Interviewer: The target is GTP cyclohydrolase III from Pyrobaculum islandicum, with this sequence: MHGIAVIELKGYREWTESLGPRREHIIQQIQAKLHATLWKSFTTVGALPHHFRYDFFIALVNNISSAAVESAVAKIARHSPVPIDFCIGTGDTPYSAYLNCRGKEVEATSFSIVAHMDIVNSTKTTKLNGPLDVYSHIVRLIDTLLDVCKEYGCLVFYLGGDNTALFLPTPDVINEIVRNIDTRVRVGVGVAKKPYNAFVKATRGLDYLRSTNREGIKIVK

The starting minibinder is: GGGSPEERAADDARRDAEMIVIADEYGDQILQTLRASDDDEAHDRAMSLLMEFFEIADAADEEDERR

This is the structural model for those sequences.
């Protein structure tokens, strides 16, 4: 069983819209601060978080105590200009855990499986065609990945540049995901009890592929 | 920190509740500042409030790390 925490900023849209049209520089600073706090507080307890709308955050919380998740959420609340709430879901896949988000107890004990993916030749393409062209390619890849991940019970998040992270139900699902995309990629997959350790292992696998000029998938257990 | 696990948990809960009140107060102050006026002085004041809020919240996080 996999565990997903979903954190909501209650009334955030209404609060921001009430600031008047000269508000974006305030909003962008709040969102950057909340994103930094999210990553610091959740990775400190071994979880792996990301934003996906800036008024909602998500985290993989397999094998993280309920008290630790609550503590990390409290740090988000300290930096939020509006009240926050959260729920924790449990499911056979990360996606079903997200759908089942209710209650506040972590019951998930499955090993965490995380992928860290990039696009082959992204740096070279950026130099030849410019960063907006690469950005366009990653946006189209994310759109495809959202559909494929929904089918296979995964969640996917954009990390910046050409990098994405995926929460997987099992390591072998990555083969199905890669088969369903038309982009040449490198993917490191990490397996660990706690989510952030799984991500570190995923990055180690990706770095191995980068350093050896290889494509495809490297799994690190 | 000091104290039993139950005493630490109660102290942590009280501190969290206090910080949530502070965060709500800053959110309200920023909102009211910009509702009252749209001039440069109001926006400077709203930005000062935001920076003060972040400093207080960051200080609480640093205090937790020392405990």
């Amino acid at each position: 069983m996999h565990g997903i925490a979903v954190i909501e900023l209650k009334g955030y849209r209404e609060w921001t819209e009430s600031l008047g049209p000269r508000r974006e520089h305030i909003i962008q600073q709040i969102q950057a601060k909340l994103h930094a706090t999210l990553w610091k507080s959740f990775t400190t307890v071994g979880a792996l978080p990301h934003h996906f709308r800036y008024d909602f955050f998500i985290a993989l919380v397999n094998n993280i105590s309920s008290a630790a998740v609550e503590s990390a959420v409290a740090k988000i609340a300290r930096h939020s200009p509006v009240p926050i709430d959260f729920c924790i879901g449990t499911g056979d896949t990360p996606y079903s855990a997200y759908l089942n988000c209710r209650g506040k107890e972590v019951e998930a004990t499955s090993f965490s499986i995380v992928a860290h993916m990039d696009i082959v030749n992204s740096t070279k393409t950026t130099k030849l065609n410019g960063p907006l062209d690469v950005y366009s390619h990653i946006v189209r890849l994310i759109d495809t990945l959202l559909d494929v991940c929904k089918e296979y019970g995964c969640l996917v998040f954009y990390l910046g540049g050409d990098n994405t992270a995926l929460f997987l139900p099992t390591p072998d699902v990555i083969n199905e995901i890669v088969r369903n995309i038309d982009t040449r990629v490198r993917v490191g997959v990490g397996v660990a009890k706690k989510p952030y350790n799984a991500f570190v292992k995923a990055t180690r696998g990706l770095d191995y592929l980068r350093s050896t000029n290889r494509e495809g998938i490297k799994i690190v257990k | 920190g000091g104290g039993s696990p139950e005493e630490r948990a109660a102290d942590d809960a009280r501190r969290d509740a206090e910080m949530i009140v502070i965060a709500d107060e800053y959110g309200d102050q920023i909102l009211q500042t910009l509702r009252a006026s749209d001039d440069d002085e109001a926006h400077d004041r709203a930005m000062s409030l935001l920076m003060e809020f972040f400093e207080i919240a960051d200080a609480a996080d640093e205090e937790d790390e020392r405990r």

Designer: Every structure and binding outcome here is predicted from a model of the interface, and none is measured.

Interviewer: The first trial pairs D24R, in the binder's first helix, with D39S, in a loop. What happens?

Designer: The starting binder has no reliable placement on the target, so neither aspartate has contacts to describe. The pair brings a large predicted gain and becomes the parent sequence. Arg24 rests against target Pro83, while Ser39 makes no lasting contact. Removing negative charge may help, but neither replacement can be credited alone.

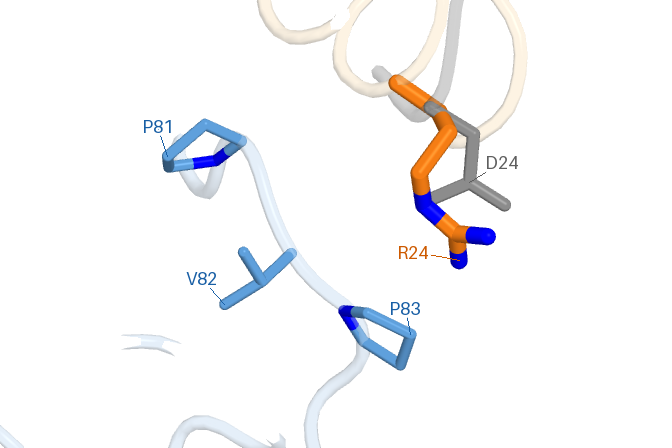
D24R near target Pro81, Val82 and Pro83, with the old side chain gray, the new one orange and target residues blue. Here and below, any dashes link polar atoms that lie close in one sampled model; only those that persist from model to model count as bonds in the text.

Interviewer: What about D16W with I20W, both in the first helix?

Designer: Asp16 touches target Ala74 and forms salt bridges with Lys75 and Arg78, while Ile20 lies against target Ala77 and Arg78. This variant is far inferior by the score, and its position on the target becomes uncertain. Lost charge pairing, crowding by the tryptophans, or both could be responsible.

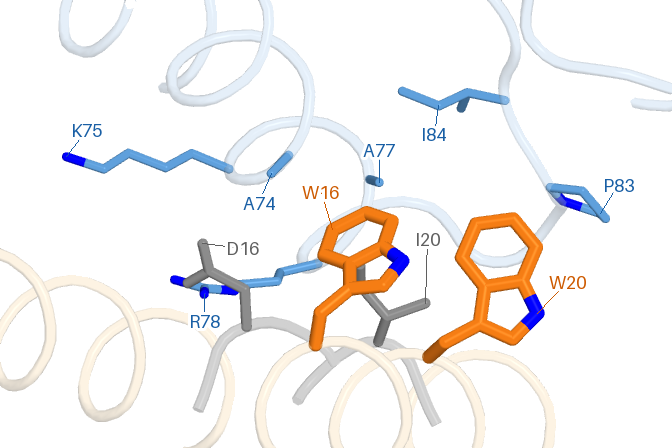
D16W and I20W near target Ala74, Lys75, Ala77 and Arg78.

Interviewer: And H43Y, in the second helix?

Designer: His43 sits against target Arg22. The replacement gives a predicted loss. Tyrosine keeps that contact and adds a hydrogen bond to target His25, while binder Met47 shifts from target His25 to Ile26. These contacts do not clearly explain the loss.

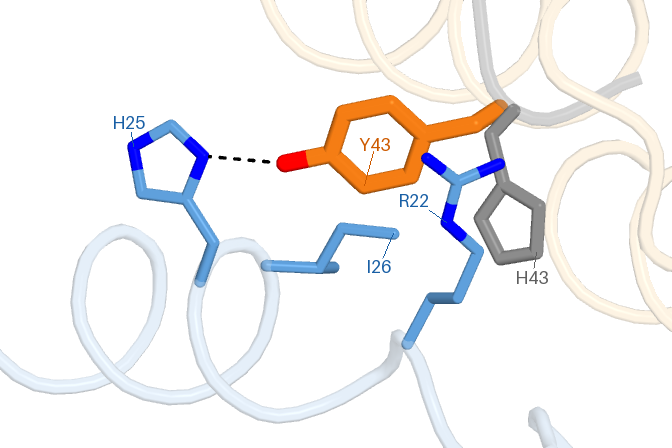
H43Y beside target Arg22, His25 and Ile26.

Interviewer: How does M47W fare, one turn farther along?

Designer: Met47 contacts target His25. The predicted loss is large. Tryptophan reaches both His25 and Gln29 on the target, but binder Phe54 loses target Ile30. The bulky ring may disturb how the rest of the helix sits.

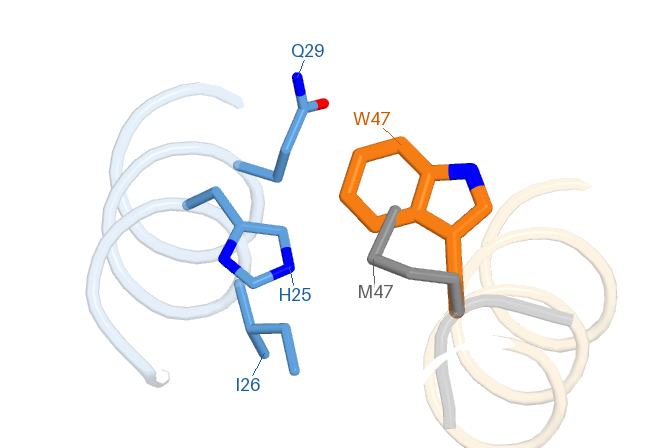
M47W with target His25, Ile26 and Gln29.

Interviewer: The next trial combines M19Y in the first helix with D64Q in the second.

Designer: Met19 touches target Arg78, and Asp64 forms salt bridges with target Lys75 and Arg78. The combination is inferior by the score. Tyr19 still meets Arg78, but Gln64 offers it only a hydrogen bond, and binder Asp16 loses its bridge to Lys75. Weaker charge pairing is a plausible cause, though the two replacements cannot be separated.

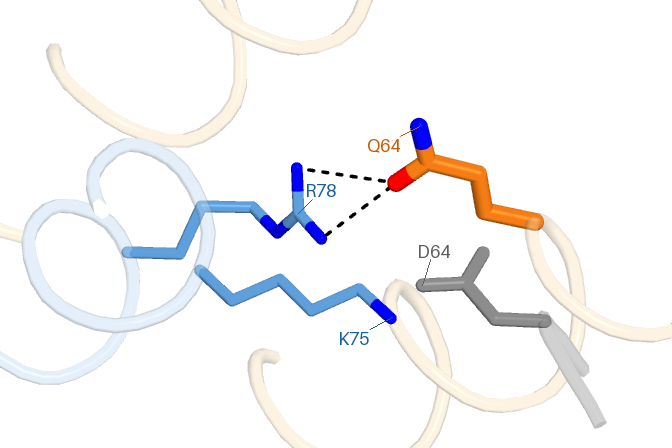
D64Q beside target Lys75 and Arg78.

Interviewer: What does G27F do in the first helix?

Designer: Gly27 makes a backbone hydrogen bond to target Trp15. Phenylalanine yields a predicted gain and joins the parent sequence. Its ring lies against target Trp15, Ile30, Ser80 and Pro81. It probably covers a largely nonpolar patch that glycine leaves open, outweighing the contacts lost by the binder's own Ile30 and Leu50.

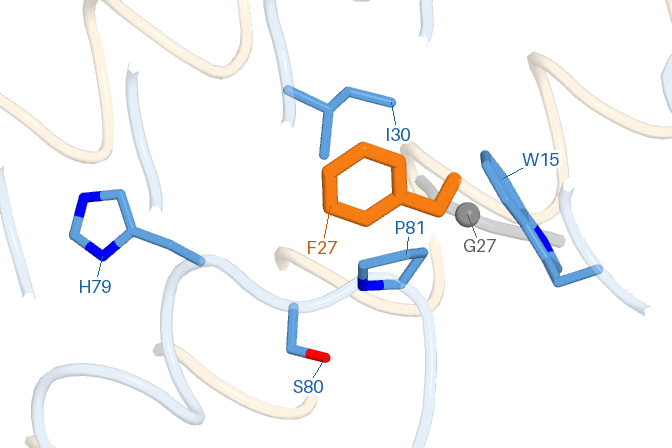
G27F among target Trp15, Ile30, His79, Ser80 and Pro81.

Interviewer: And F54L, in the second helix?

Designer: Phe54 leans on target Gln29 and Lys33. Leucine is far inferior by the score. It retains only Lys33, although binder Leu50 picks up target Ile26 and Gln29. The broad ring seems to cover the carbon portions of these long polar side chains better than leucine can.

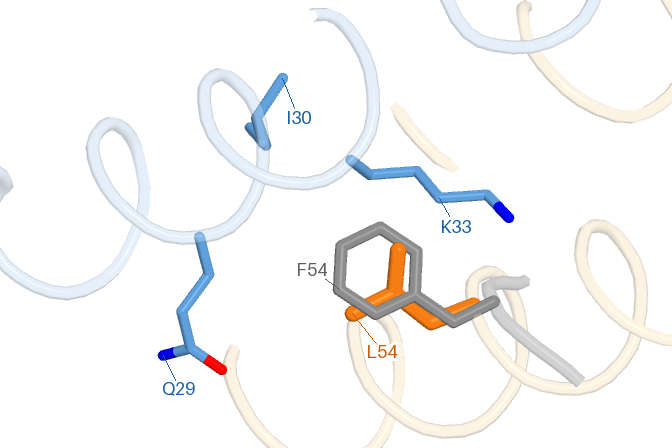
F54L near target Gln29, Ile30 and Lys33.

Interviewer: What comes of A57Q, on the same helix?

Designer: Ala57 only grazes target His79. The prediction is essentially unchanged, so the parent sequence stays. Glutamine makes fuller contact with His79, but binder Phe53 and Asp61 lose theirs, which suggests an even trade.

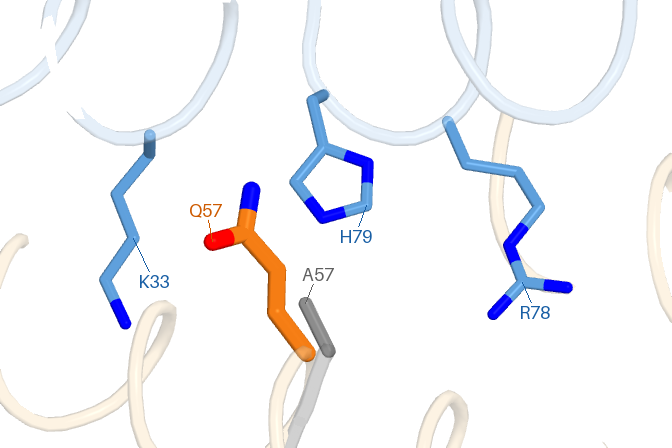
A57Q with target Lys33, Arg78 and His79.

Interviewer: Suppose H43Y comes with E65W, near the end of that helix.

Designer: His43 contacts target Arg22, and Glu65 forms a salt bridge with target Lys40. Together the replacements produce a predicted loss. Tyr43 touches target Arg22 and Ile26 and hydrogen bonds to the Arg22 backbone, while Trp65 scarcely reaches Lys40. The missing salt bridge may be the cost, but this trial alone cannot assign it.

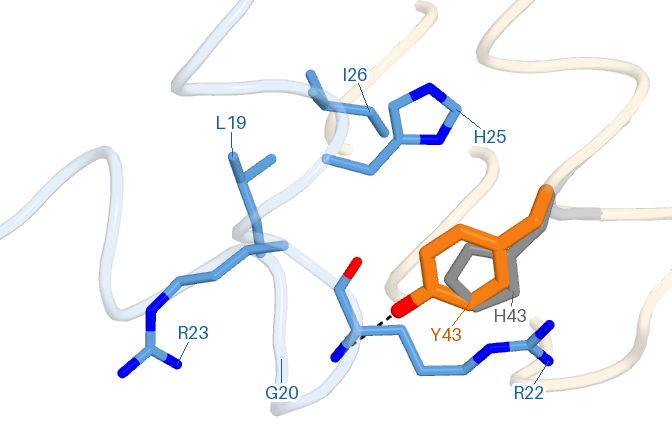
H43Y near target Leu19, Arg22, His25 and Ile26.

Interviewer: What about A57S?

Designer: Ala57 again starts with a glancing contact to target His79. Serine is about level by the score and is not kept. It hardly reaches His79 either. With glutamine also neutral, this looks like a tolerant position at the edge of the interface.

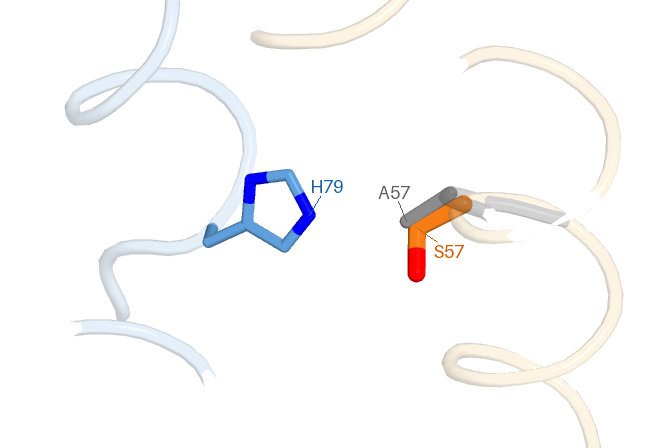
A57S beside target His79.

Interviewer: How do M19A and H43E do together?

Designer: Met19 meets target Arg78, and His43 meets target Arg22. There is no appreciable predicted change, and neither is carried forward. Ala19 still touches Arg78, and Glu43 gains a salt bridge to Arg22 and a hydrogen bond to target His25. However, binder Asp16 loses some packing and its bridge to target Lys75, so the effects may cancel.

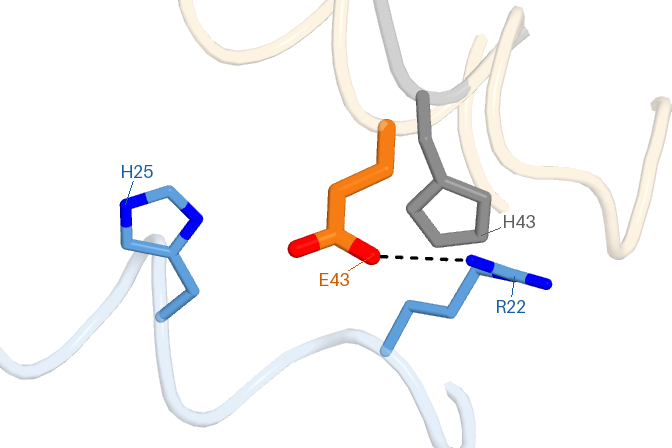
H43E with target Arg22 and His25.

Interviewer: Back in the first helix, what does D16Q do?

Designer: Asp16 lies against target Ala74 and Arg78 and pairs its charge with Lys75 and Arg78. The result is a large predicted loss. Glutamine keeps the packing and hydrogen bonds to Arg78 and the Ala74 backbone, but it forms no salt bridges. Binder Asp64 also loses its bridge to Lys75. Neutral hydrogen bonds apparently cannot stand in for a negative charge at this basic patch.

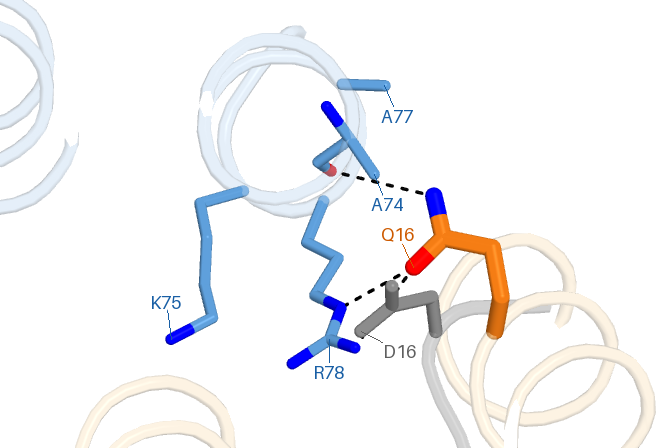
D16Q near target Ala74, Lys75, Ala77 and Arg78.

Interviewer: And H43Y alone, now that the parent sequence carries Phe27?

Designer: His43 still rests on target Arg22. This time the variant roughly ties by the score, and histidine stays. Tyrosine contacts target Arg22 and Ile26 and hydrogen bonds to His25. Its effect seems to depend on the surrounding sequence. The tie also points to E65W as the likely source of the loss when the two are combined.

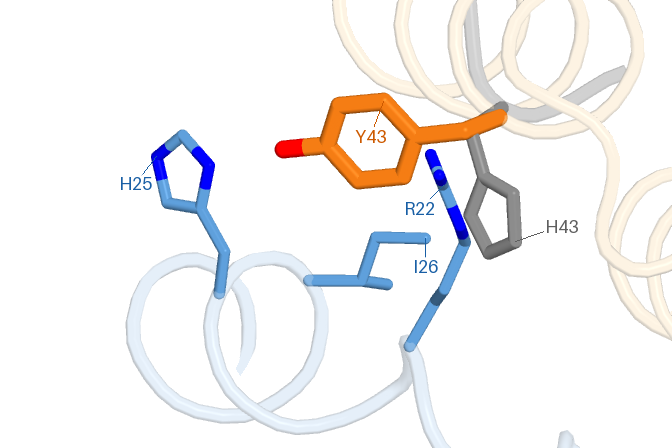
H43Y alongside target Arg22, His25 and Ile26.

Interviewer: What happens with A9E, early in the first helix?

Designer: Ala9 has no persistent contact with the target. The prediction hardly moves, and the replacement is not kept. Glutamate finds no steady partner either, so the position is probably too remote to matter much.

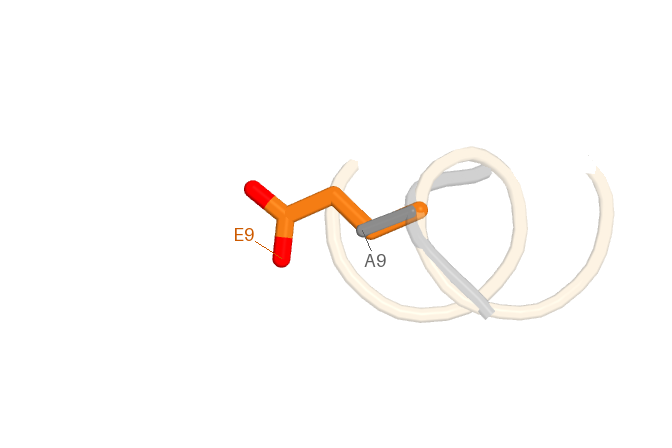
A9E, with no target residue close enough to be drawn.

Interviewer: How does F27V compare?

Designer: Phe27 contacts target Trp15, Ile30, Ser80 and Pro81. Valine is far inferior by the score, and the binder can no longer be placed reliably. Losing the ring probably matters, but glycine here does allow a defined placement. Valine's branching close to the backbone may also suit this helical site poorly.

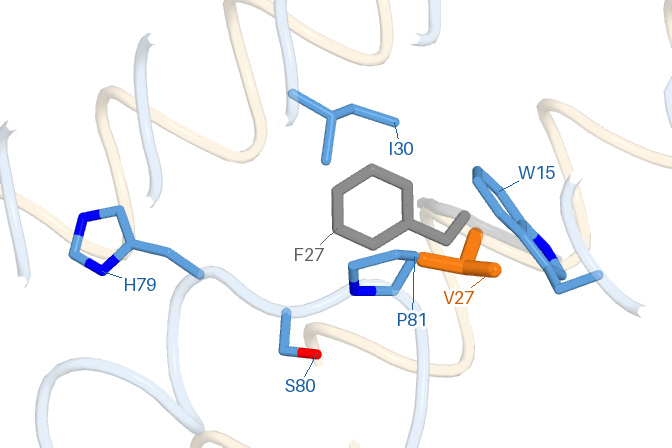
F27V among target Trp15, Ile30, His79, Ser80 and Pro81.

Interviewer: And L31A, one turn along that helix?

Designer: Leu31 touches target Ser18 and Leu19. Alanine is slightly superior by the score and enters the parent sequence. It contacts target Trp15 instead, while binder Phe27 reaches target His79 and binder Arg35 hydrogen bonds to target Ser18. The smaller side chain may let the helix settle a little closer.

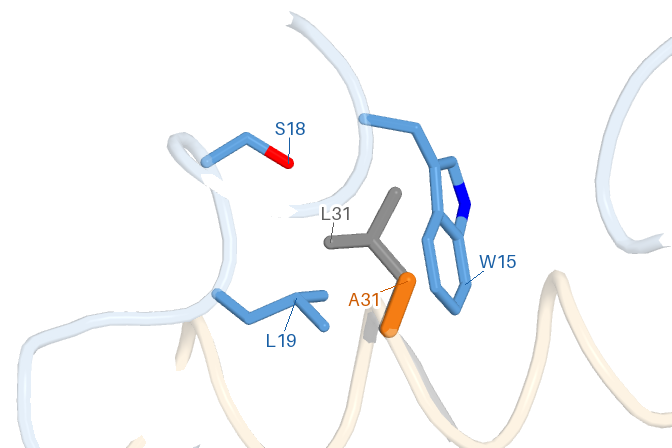
L31A near target Trp15, Ser18 and Leu19.

Interviewer: Which design ranks highest overall?

Designer: The one carrying D24R, G27F, L31A and D39S, which shows a large predicted gain over the start and has a confidently modelled interface. Its sequence is: GGGSPEERAADDARRDAEMIVIAREYFDQIAQTLRASDSDEAHDRAMSLLMEFFEIADAADEEDERR

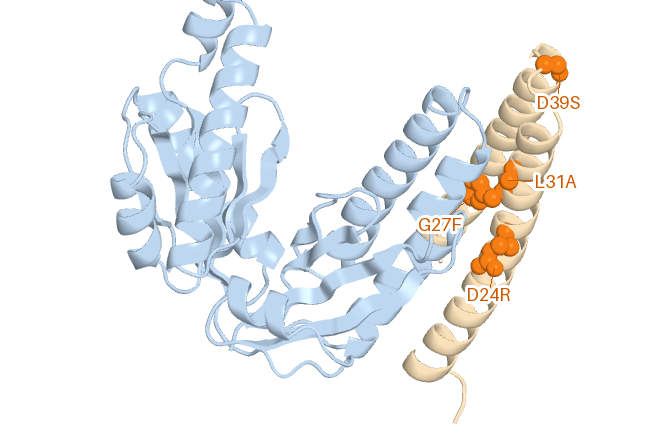
The whole final complex, with the target pale blue, the binder pale orange and side chains that differ from the start as orange spheres.

Interviewer: So what does this target want from a binder?

Designer: The predictions favor a nonpolar center flanked by acidic side chains. At the center, they favor an aromatic ring at binder position 27, against target Trp15, Ile30 and His79 through Pro81, and another at 54, against target Gln29 and Lys33. Flexible methionine is preferred to tryptophan at 47, and small alanine has a slight edge over leucine at 31.

Around that center, the clearest preference is for a negative charge at binder position 16, facing target Lys75 and Arg78. Binder Asp64 meets the same pair and Glu65 meets target Lys40, though the evidence for both comes from combined replacements. Binder Asp40, Asp58 and Asp61 form modelled salt bridges with target Arg22, Lys33 and Arg78 respectively, but no trial varies them. Binder Arg24 and Ser39 are favored as a pair over aspartates, although neither holds a steady contact in the final model.

The predictions argue against neutralizing binder Asp16, trading either central ring for a smaller aliphatic side chain, or placing tryptophan at 47, at 16 and 20 together, or probably at 65. The replacements tried at 9, 43 and 57 bring no predicted gain, even where they add contacts.